# Nanobody design against small, acid-soluble spore protein I

The starting design was a 118-residue nanobody (VHH), modelled with its three CDR loops against a mostly helical face of small, acid-soluble spore protein I from the Terrabacteria group. All structures and outcomes here came from computation and remain unverified by experiment. Numbering is sequential along each chain.

Target: MDINIRNAIIENFKNSSNEELHQTINEAISSSQEKTLPGLGVFLELVWSSSSSEERIHLVSKLSTALKK

Starting nanobody: QVQLQESGGGLVQPGGSLRLSCAASGSISSSMTMGWYRQVPGKERELVATILGSGTTSFADSARGRFTISRGNAKNTVYLQMNNLKPEDTAVYYCWSMDLMKGGDDTWGQGTQVTVSS

Backbone model:
Amino acid sequence: MDINIRNAIIENFKNSSNEELHQTINEAISSSQEKTLPGLGVFLELVWSSSSSEERIHLVSKLSTALKK
Amino acid sequence: QVQLQESGGGLVQPGGSLRLSCAASGSISSSMTMGWYRQVPGKERELVATILGSGTTSFADSARGRFTISRGNAKNTVYLQMNNLKPEDTAVYYCWSMDLMKGGDDTWGQGTQVTVSS
């Protein structure tokens, strides 16, 4: 039996404050470890799934700008 | 990186109880999950119980109803309370941890022997 990491992340953070989520994201990014990419990916998936069409357009615009730097 | 140290193992009669402890040292984060695996010689380690940073617990079918898992007040210690022990619970019990944000990067303790025998 193996742990389901996507579901564990969701359950672990579902009652977290915005401050705790902000800190978690900052720590994952500042570590520069590729091992944090799946966890950040789960967070992005959740944001995308809960976003409206207009919000998704905005997200893609920001991503496109960041990729051109 | 965390380091894990187990204690509390020993010899107990069938139907008896033991409480295992695991002390974590090093950096503890809110994404750190902890738990217990066990291993019978010649077999692979199997998951027994997990506890998330949120406090949510999960158990293997063989442990459900007989074992409980909890964190200490400082959250750097995890306990496995094992009740109504059976001979098939005989194994080396390993404390385990994983940072969920770094999935697949496990940390293991050295193990503590639990023997359930008449």

CDR1 and CDR2 gathered around the target's E11, N12 and F13. CDR3 ran from the target's I3 and I5 across to K35 through F43, and framework L47 rested on the target's M1. Each step below was compared with the parent sequence, the best design up to that point. Swaps always refer to nanobody residues.

Step 1. L100M + K102N changed CDR3, where L100 lay against the target's A8, I9 and N12, and K102 against its K35 and T36. Carrying these swaps, the nanobody was predicted to bind worse than the parent sequence. The model could no longer place it reliably. Flexible methionine may have fitted the helix less well than leucine, or asparagine may have been too short to replace lysine.

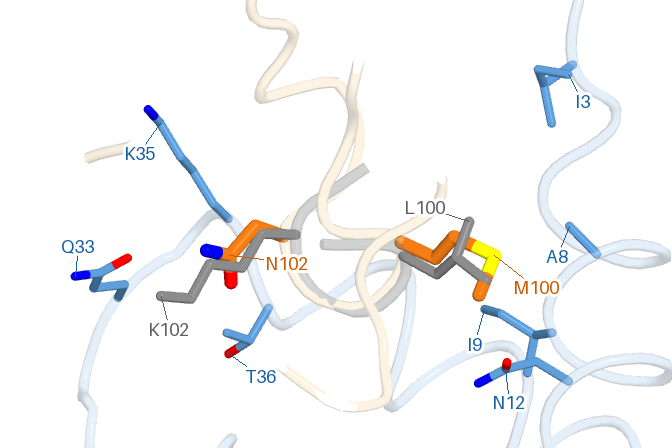
L100M + K102N near target A8, I9, N12, K35 and T36, with old side chains in gray, new ones in orange and target residues in blue. The close-ups each come from a single predicted structure, whose polar contacts are dashed; some don't hold up in repeat predictions, and the text doesn't count them.

Step 2. S30Y + M101Q replaced a CDR1 serine with a backbone hydrogen bond to target N12, and a CDR3 methionine nestled among target F13, T24, G39, L40 and F43. The pair seemed to diminish predicted affinity, and no dependable binding geometry emerged. A polar amide would plausibly be unwelcome in that largely hydrophobic pocket, although the tyrosine could also have contributed.

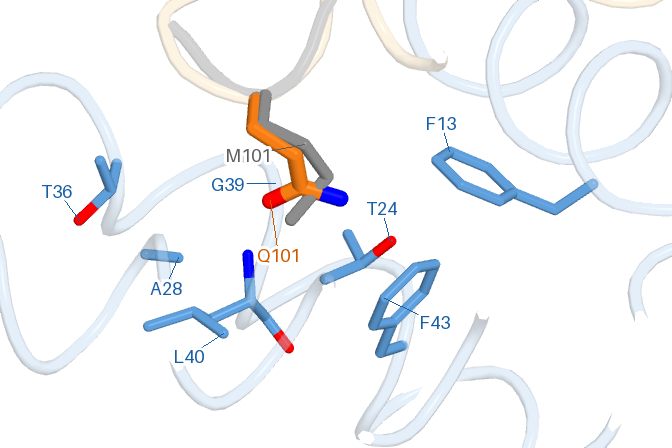
M101Q among target F13, T24, G39, L40 and F43.

Step 3. S54T + G104S altered CDR2's S54, which leaned on target N12 and shared a backbone hydrogen bond with it, and CDR3's G104, which only grazed target I5. The model suggested that affinity ended up lower than before. The nanobody's position became uncertain. Both swaps add bulk and restrict the backbone, so either could have disturbed its loop.

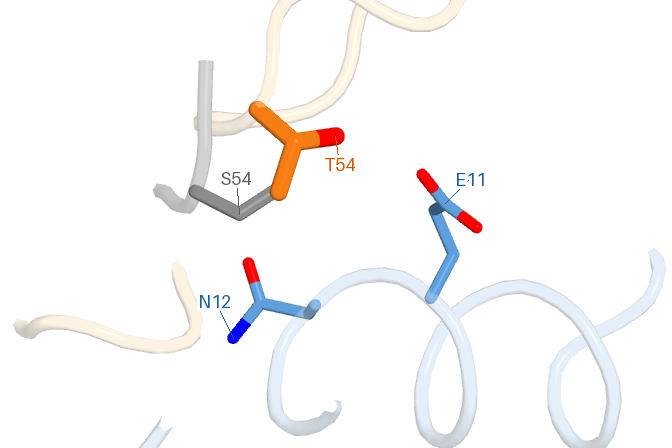
S54T beside target E11 and N12.

Step 4. S30Q lengthened the CDR1 residue that made a backbone hydrogen bond to target N12. With this swap, the nanobody was expected to bind much like the parent sequence, and the swap was not kept. Glutamine preserved the bond and reached target E20. There was evidently room for a longer side chain, but the extra contact brought no clear benefit.

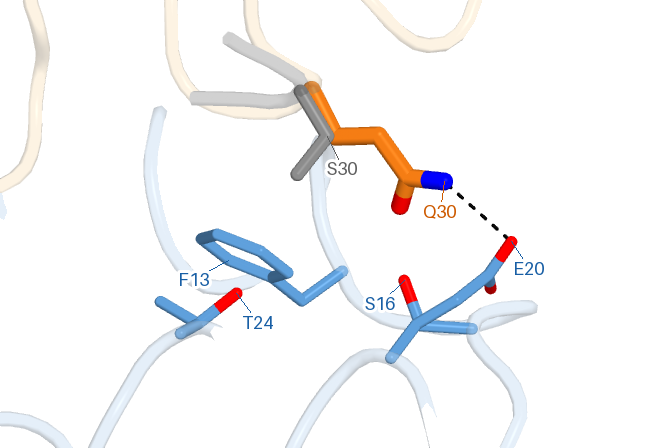
S30Q near target F13, S16, E20 and T24.

Step 5. M101L + K102Y exchanged the methionine in the target's F13/L40/F43 pocket and the lysine lying along its K35 and T36. Together they appeared to reduce modelled affinity. The complex had no trustworthy arrangement. Leucine is hydrophobic but branched, and may not reach into the pocket as methionine does; the bulky tyrosine next door was an equally possible cause.

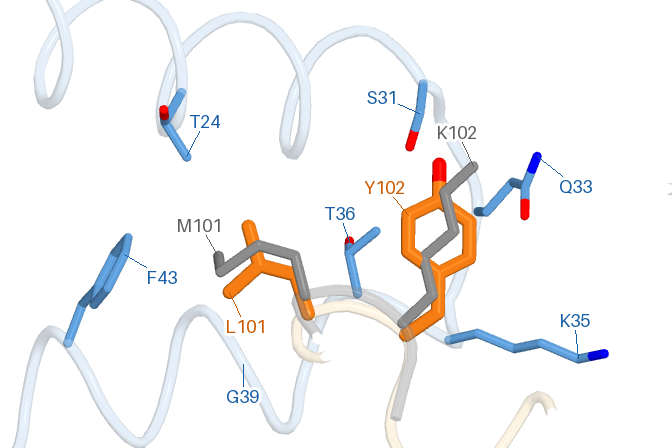
M101L + K102Y near target T24, K35, T36, G39 and F43.

Step 6. T33S + D105S trimmed CDR1's T33, which brushed target I3, and removed CDR3's D105, which lay against target K35 in a salt bridge. The model left affinity about where it was, and the parent sequence stayed. S33 still brushed I3, while S105 hardly reached K35. The salt bridge therefore looked dispensable, perhaps because water competes well for exposed charges.

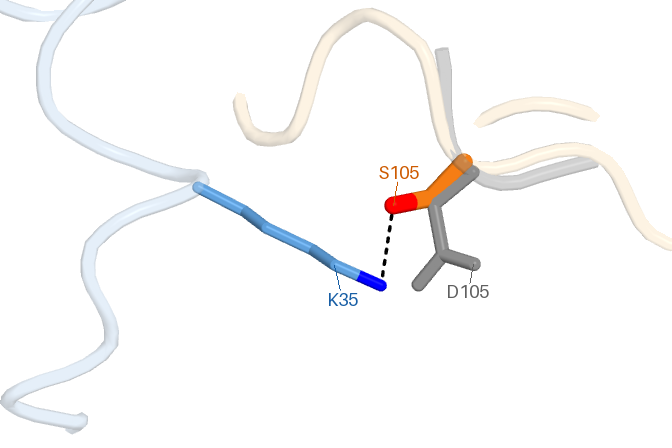
D105S beside target K35.

Step 7. G53A added a methyl group in CDR2, where the glycine made a backbone hydrogen bond to target N12. The resulting nanobody was predicted to bind about as well as the parent sequence and did not replace it. Alanine kept that bond and added nothing, suggesting that a small side chain fitted and glycine's flexibility was unnecessary.

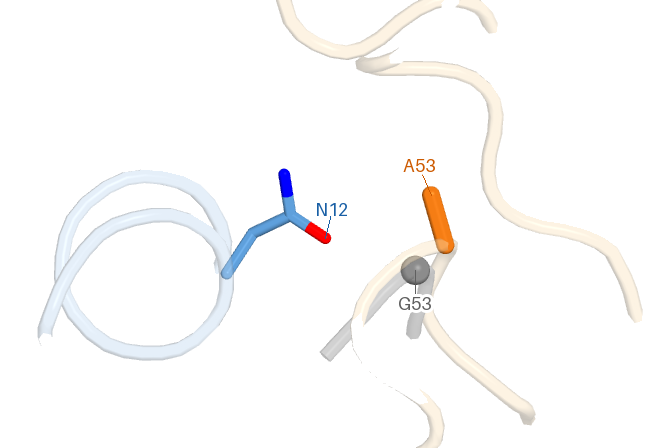
G53A beside target N12.

Step 8. L100P put proline in place of the CDR3 leucine covering target A8, I9 and N12. This swap seemed to weaken predicted binding, and the model found no convincing placement for the nanobody. Proline has less reach, lacks a backbone NH and constrains the loop, so it probably gave up leucine's packing and may have displaced the neighbouring M101.

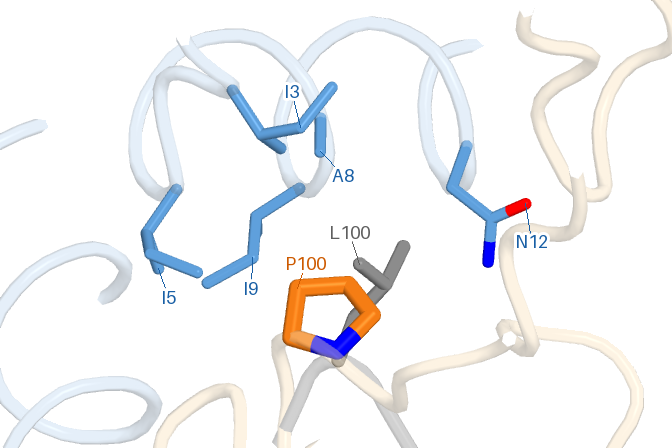
L100P near target I5, A8, I9 and N12.

Step 9. S30I + L52Y changed CDR1's S30, with its backbone bond to target N12, and CDR2's L52, which sat on target A8, E11 and N12. The model put affinity far higher than before, and this design became the parent sequence. I30 kept the bond and added packing against target F13 and E20, while Y52 covered the same residues as leucine. Nanobody S54 now bonded to the backbones of target E11 and N12, and G103 to that of K35, although nanobody T56 and K102 lost some packing. Larger side chains probably buried more surface, but neither swap could be credited alone.

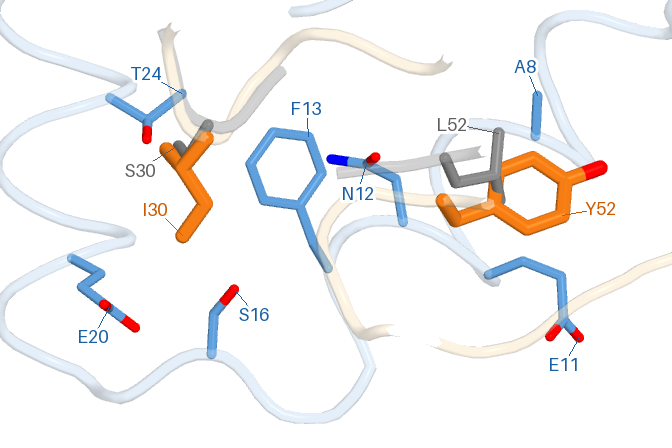
S30I + L52Y near target A8, E11, N12, F13 and E20.

Step 10. G53S + S58E changed two CDR2 residues: G53, with its backbone bond to target N12, and S58, which had no lasting target contact. Carrying both, the nanobody was predicted to bind better, and it became the parent sequence. S53 added another hydrogen bond to N12, while E58 only skimmed target M1 and I3. Nanobody K102 regained target T36, and G103 lost its bond to target K35. The serine hydroxyl, which alanine had lacked in step 7, was a plausible explanation, though E58 may have helped.

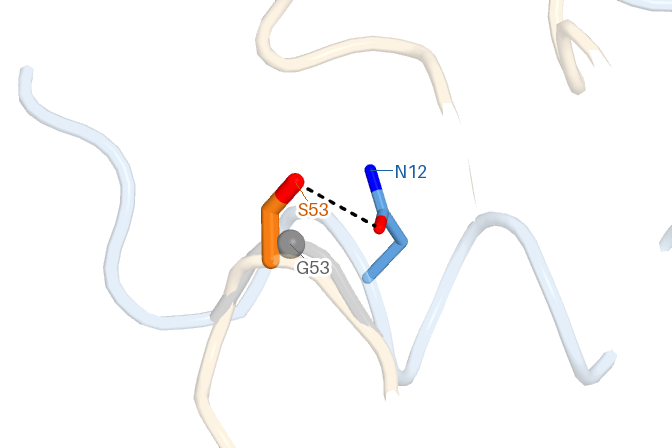
G53S beside target N12.

Step 11. Y52L + S54V restored leucine over target A8, E11 and N12, and replaced a serine that bonded to the backbones of target E11 and N12 and touched K14. The pair seemed to cut predicted affinity sharply. L52 contacted the same residues, but V54 merely rested on N12. Nanobody S53 lost its backbone bond to N12 and I30 lost target E20; bonds gained by nanobody T56 and G103 did not compensate. Losing both the aromatic ring and the serine hydroxyl likely loosened CDR2's fit.

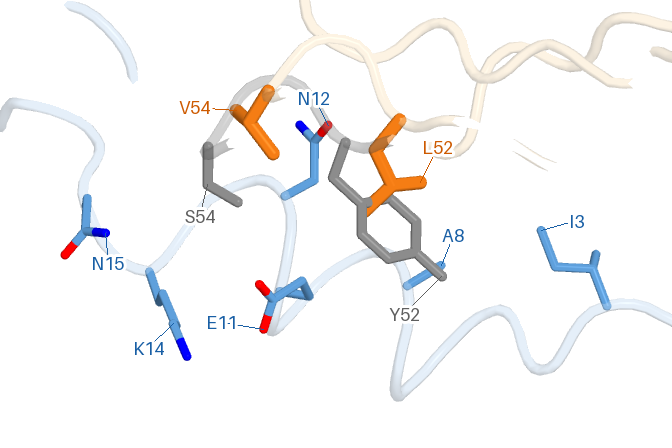
Y52L + S54V near target A8, E11, N12 and K14.

Step 12. Y52F + K102D removed the hydroxyl from the ring on target A8, E11 and N12, and reversed the charge of the lysine touching target T36. The model suggested lower affinity than before. F52 kept the same neighbours, and D102 formed a salt bridge with target K35. Nanobody D105 lost its packing on K35, while G103 bonded to that lysine's backbone and I30 touched target F13. These mostly favourable contacts did not explain the decline.

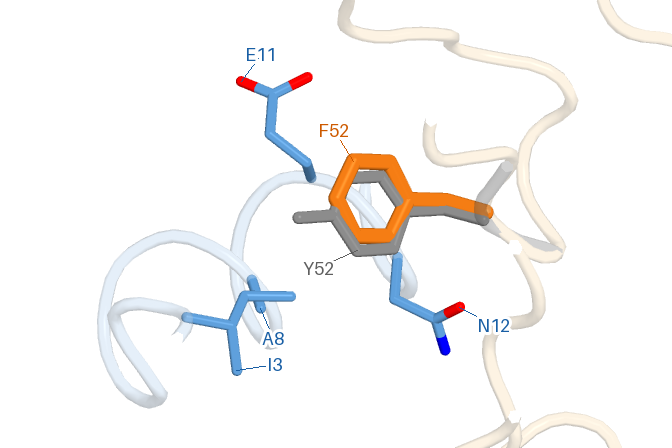
Y52F near target A8, E11 and N12.

Step 13. G103Y placed a large ring in CDR3, where glycine had made only glancing contact with target K35. With it, the nanobody was expected to bind better, and the swap entered the parent sequence. Y103 packed against target I5 and P38 and made a backbone-to-backbone hydrogen bond with K35. Covering this nonpolar patch apparently outweighed the packing that nanobody K102 and D105 lost on target T36 and K35.

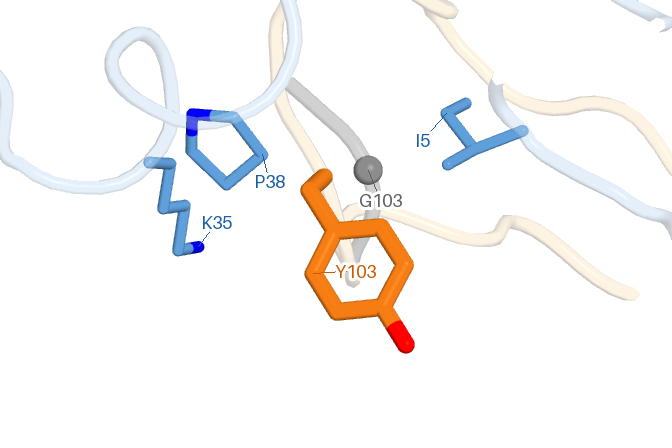
G103Y near target I5, K35 and P38.

Step 14. E58D + L100K shortened the CDR2 glutamate, by then just brushing target N7, and put a charge in place of the leucine on target I5, A8 and N12. The swaps appeared to diminish modelled affinity greatly, leaving no reliable picture of the complex. Burying lysine against a largely nonpolar surface was the likelier cause, since E58 had so little contact, but the two were not tested separately.

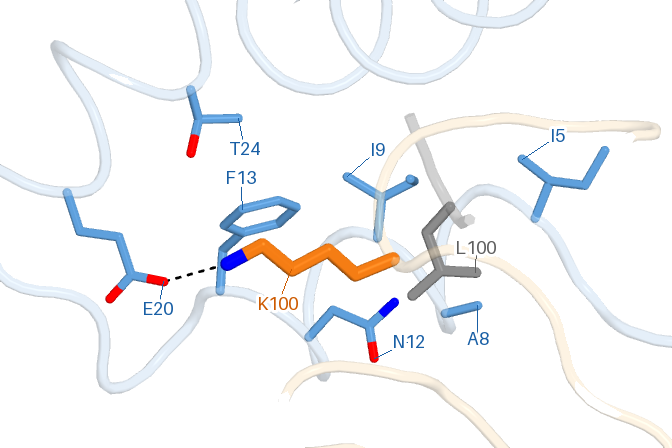
L100K near target I5, A8, I9 and N12.

Step 15. S31R + Y52F enlarged a CDR1 serine that lightly touched target N12, F13 and T24, and again removed the hydroxyl from the ring over target A8, E11 and N12. The model placed affinity below that of the parent sequence. R31 packed on target F13 and T24 and formed a salt bridge with E27, and F52 kept tyrosine's contacts. However, nanobody E58 came close to the like-charged target E11. That repulsion may have mattered, and the recurrence of Y52F from step 12 hinted that the hydroxyl was useful.

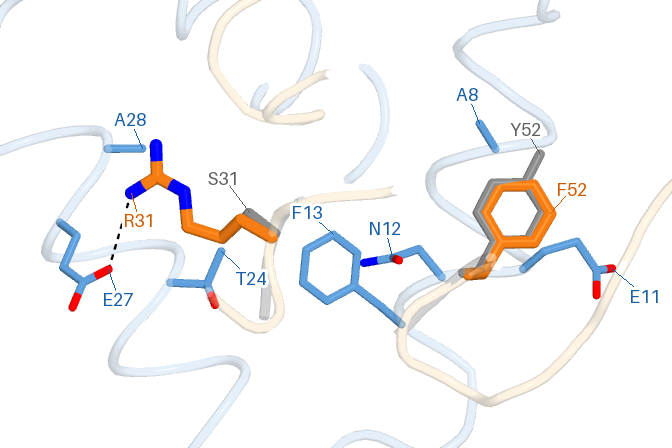
S31R + Y52F near target E11, N12, F13, T24 and E27.

Step 16. T56S removed a methyl group from the CDR2 threonine that hydrogen-bonded to target E11. This nanobody was predicted to bind like the parent sequence, which was retained. S56 bonded to target E11 and K14 and packed on E11, while framework L47 lost a backbone bond to target M1. Either small hydroxyl residue appeared to serve here.

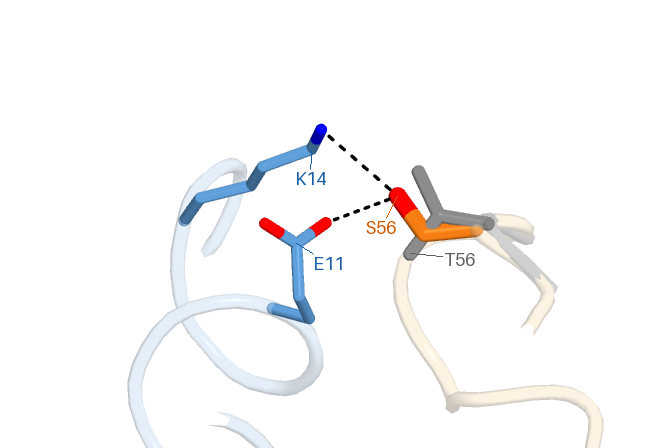
T56S beside target E11 and K14.

The best design came from step 13 and carried S30I + L52Y + G53S + S58E + G103Y. Its interface was modelled with confidence, and its predicted binding was far better than that of the start.

Final nanobody: QVQLQESGGGLVQPGGSLRLSCAASGSISISMTMGWYRQVPGKERELVATIYSSGTTEFADSARGRFTISRGNAKNTVYLQMNNLKPEDTAVYYCWSMDLMKYGDDTWGQGTQVTVSS

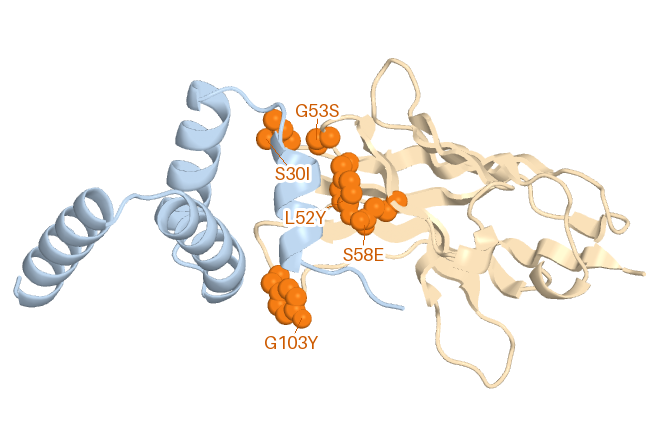
The whole final complex, with the target in pale blue, the nanobody in pale orange and side chains that differ from the start as orange spheres.

The predictions favoured a binder that surrounded the target's E11 and N12 with small hydrogen-bonding residues at nanobody positions 53, 54 and 56, alongside tyrosine at 52 and isoleucine at 30. In CDR3 they favoured nonpolar cover: L100 on the target's I5 and A8, M101 in its F13/L40/F43 pocket, and Y103 over its I5 and P38. Nanobody W96 and L47 also covered target I3 and M1, but were never varied.

Every design that replaced L100 or M101 lost its reliable placement, so these appeared best left alone. The predictions also went against designs with a branched residue at 54, leucine or phenylalanine in place of Y52, or a replacement for K102, although all of these came in paired swaps. Salt bridges to the target's K35 or E27 showed no clear benefit, and close packing with well-placed hydrogen bonds looked more valuable than added charge pairs.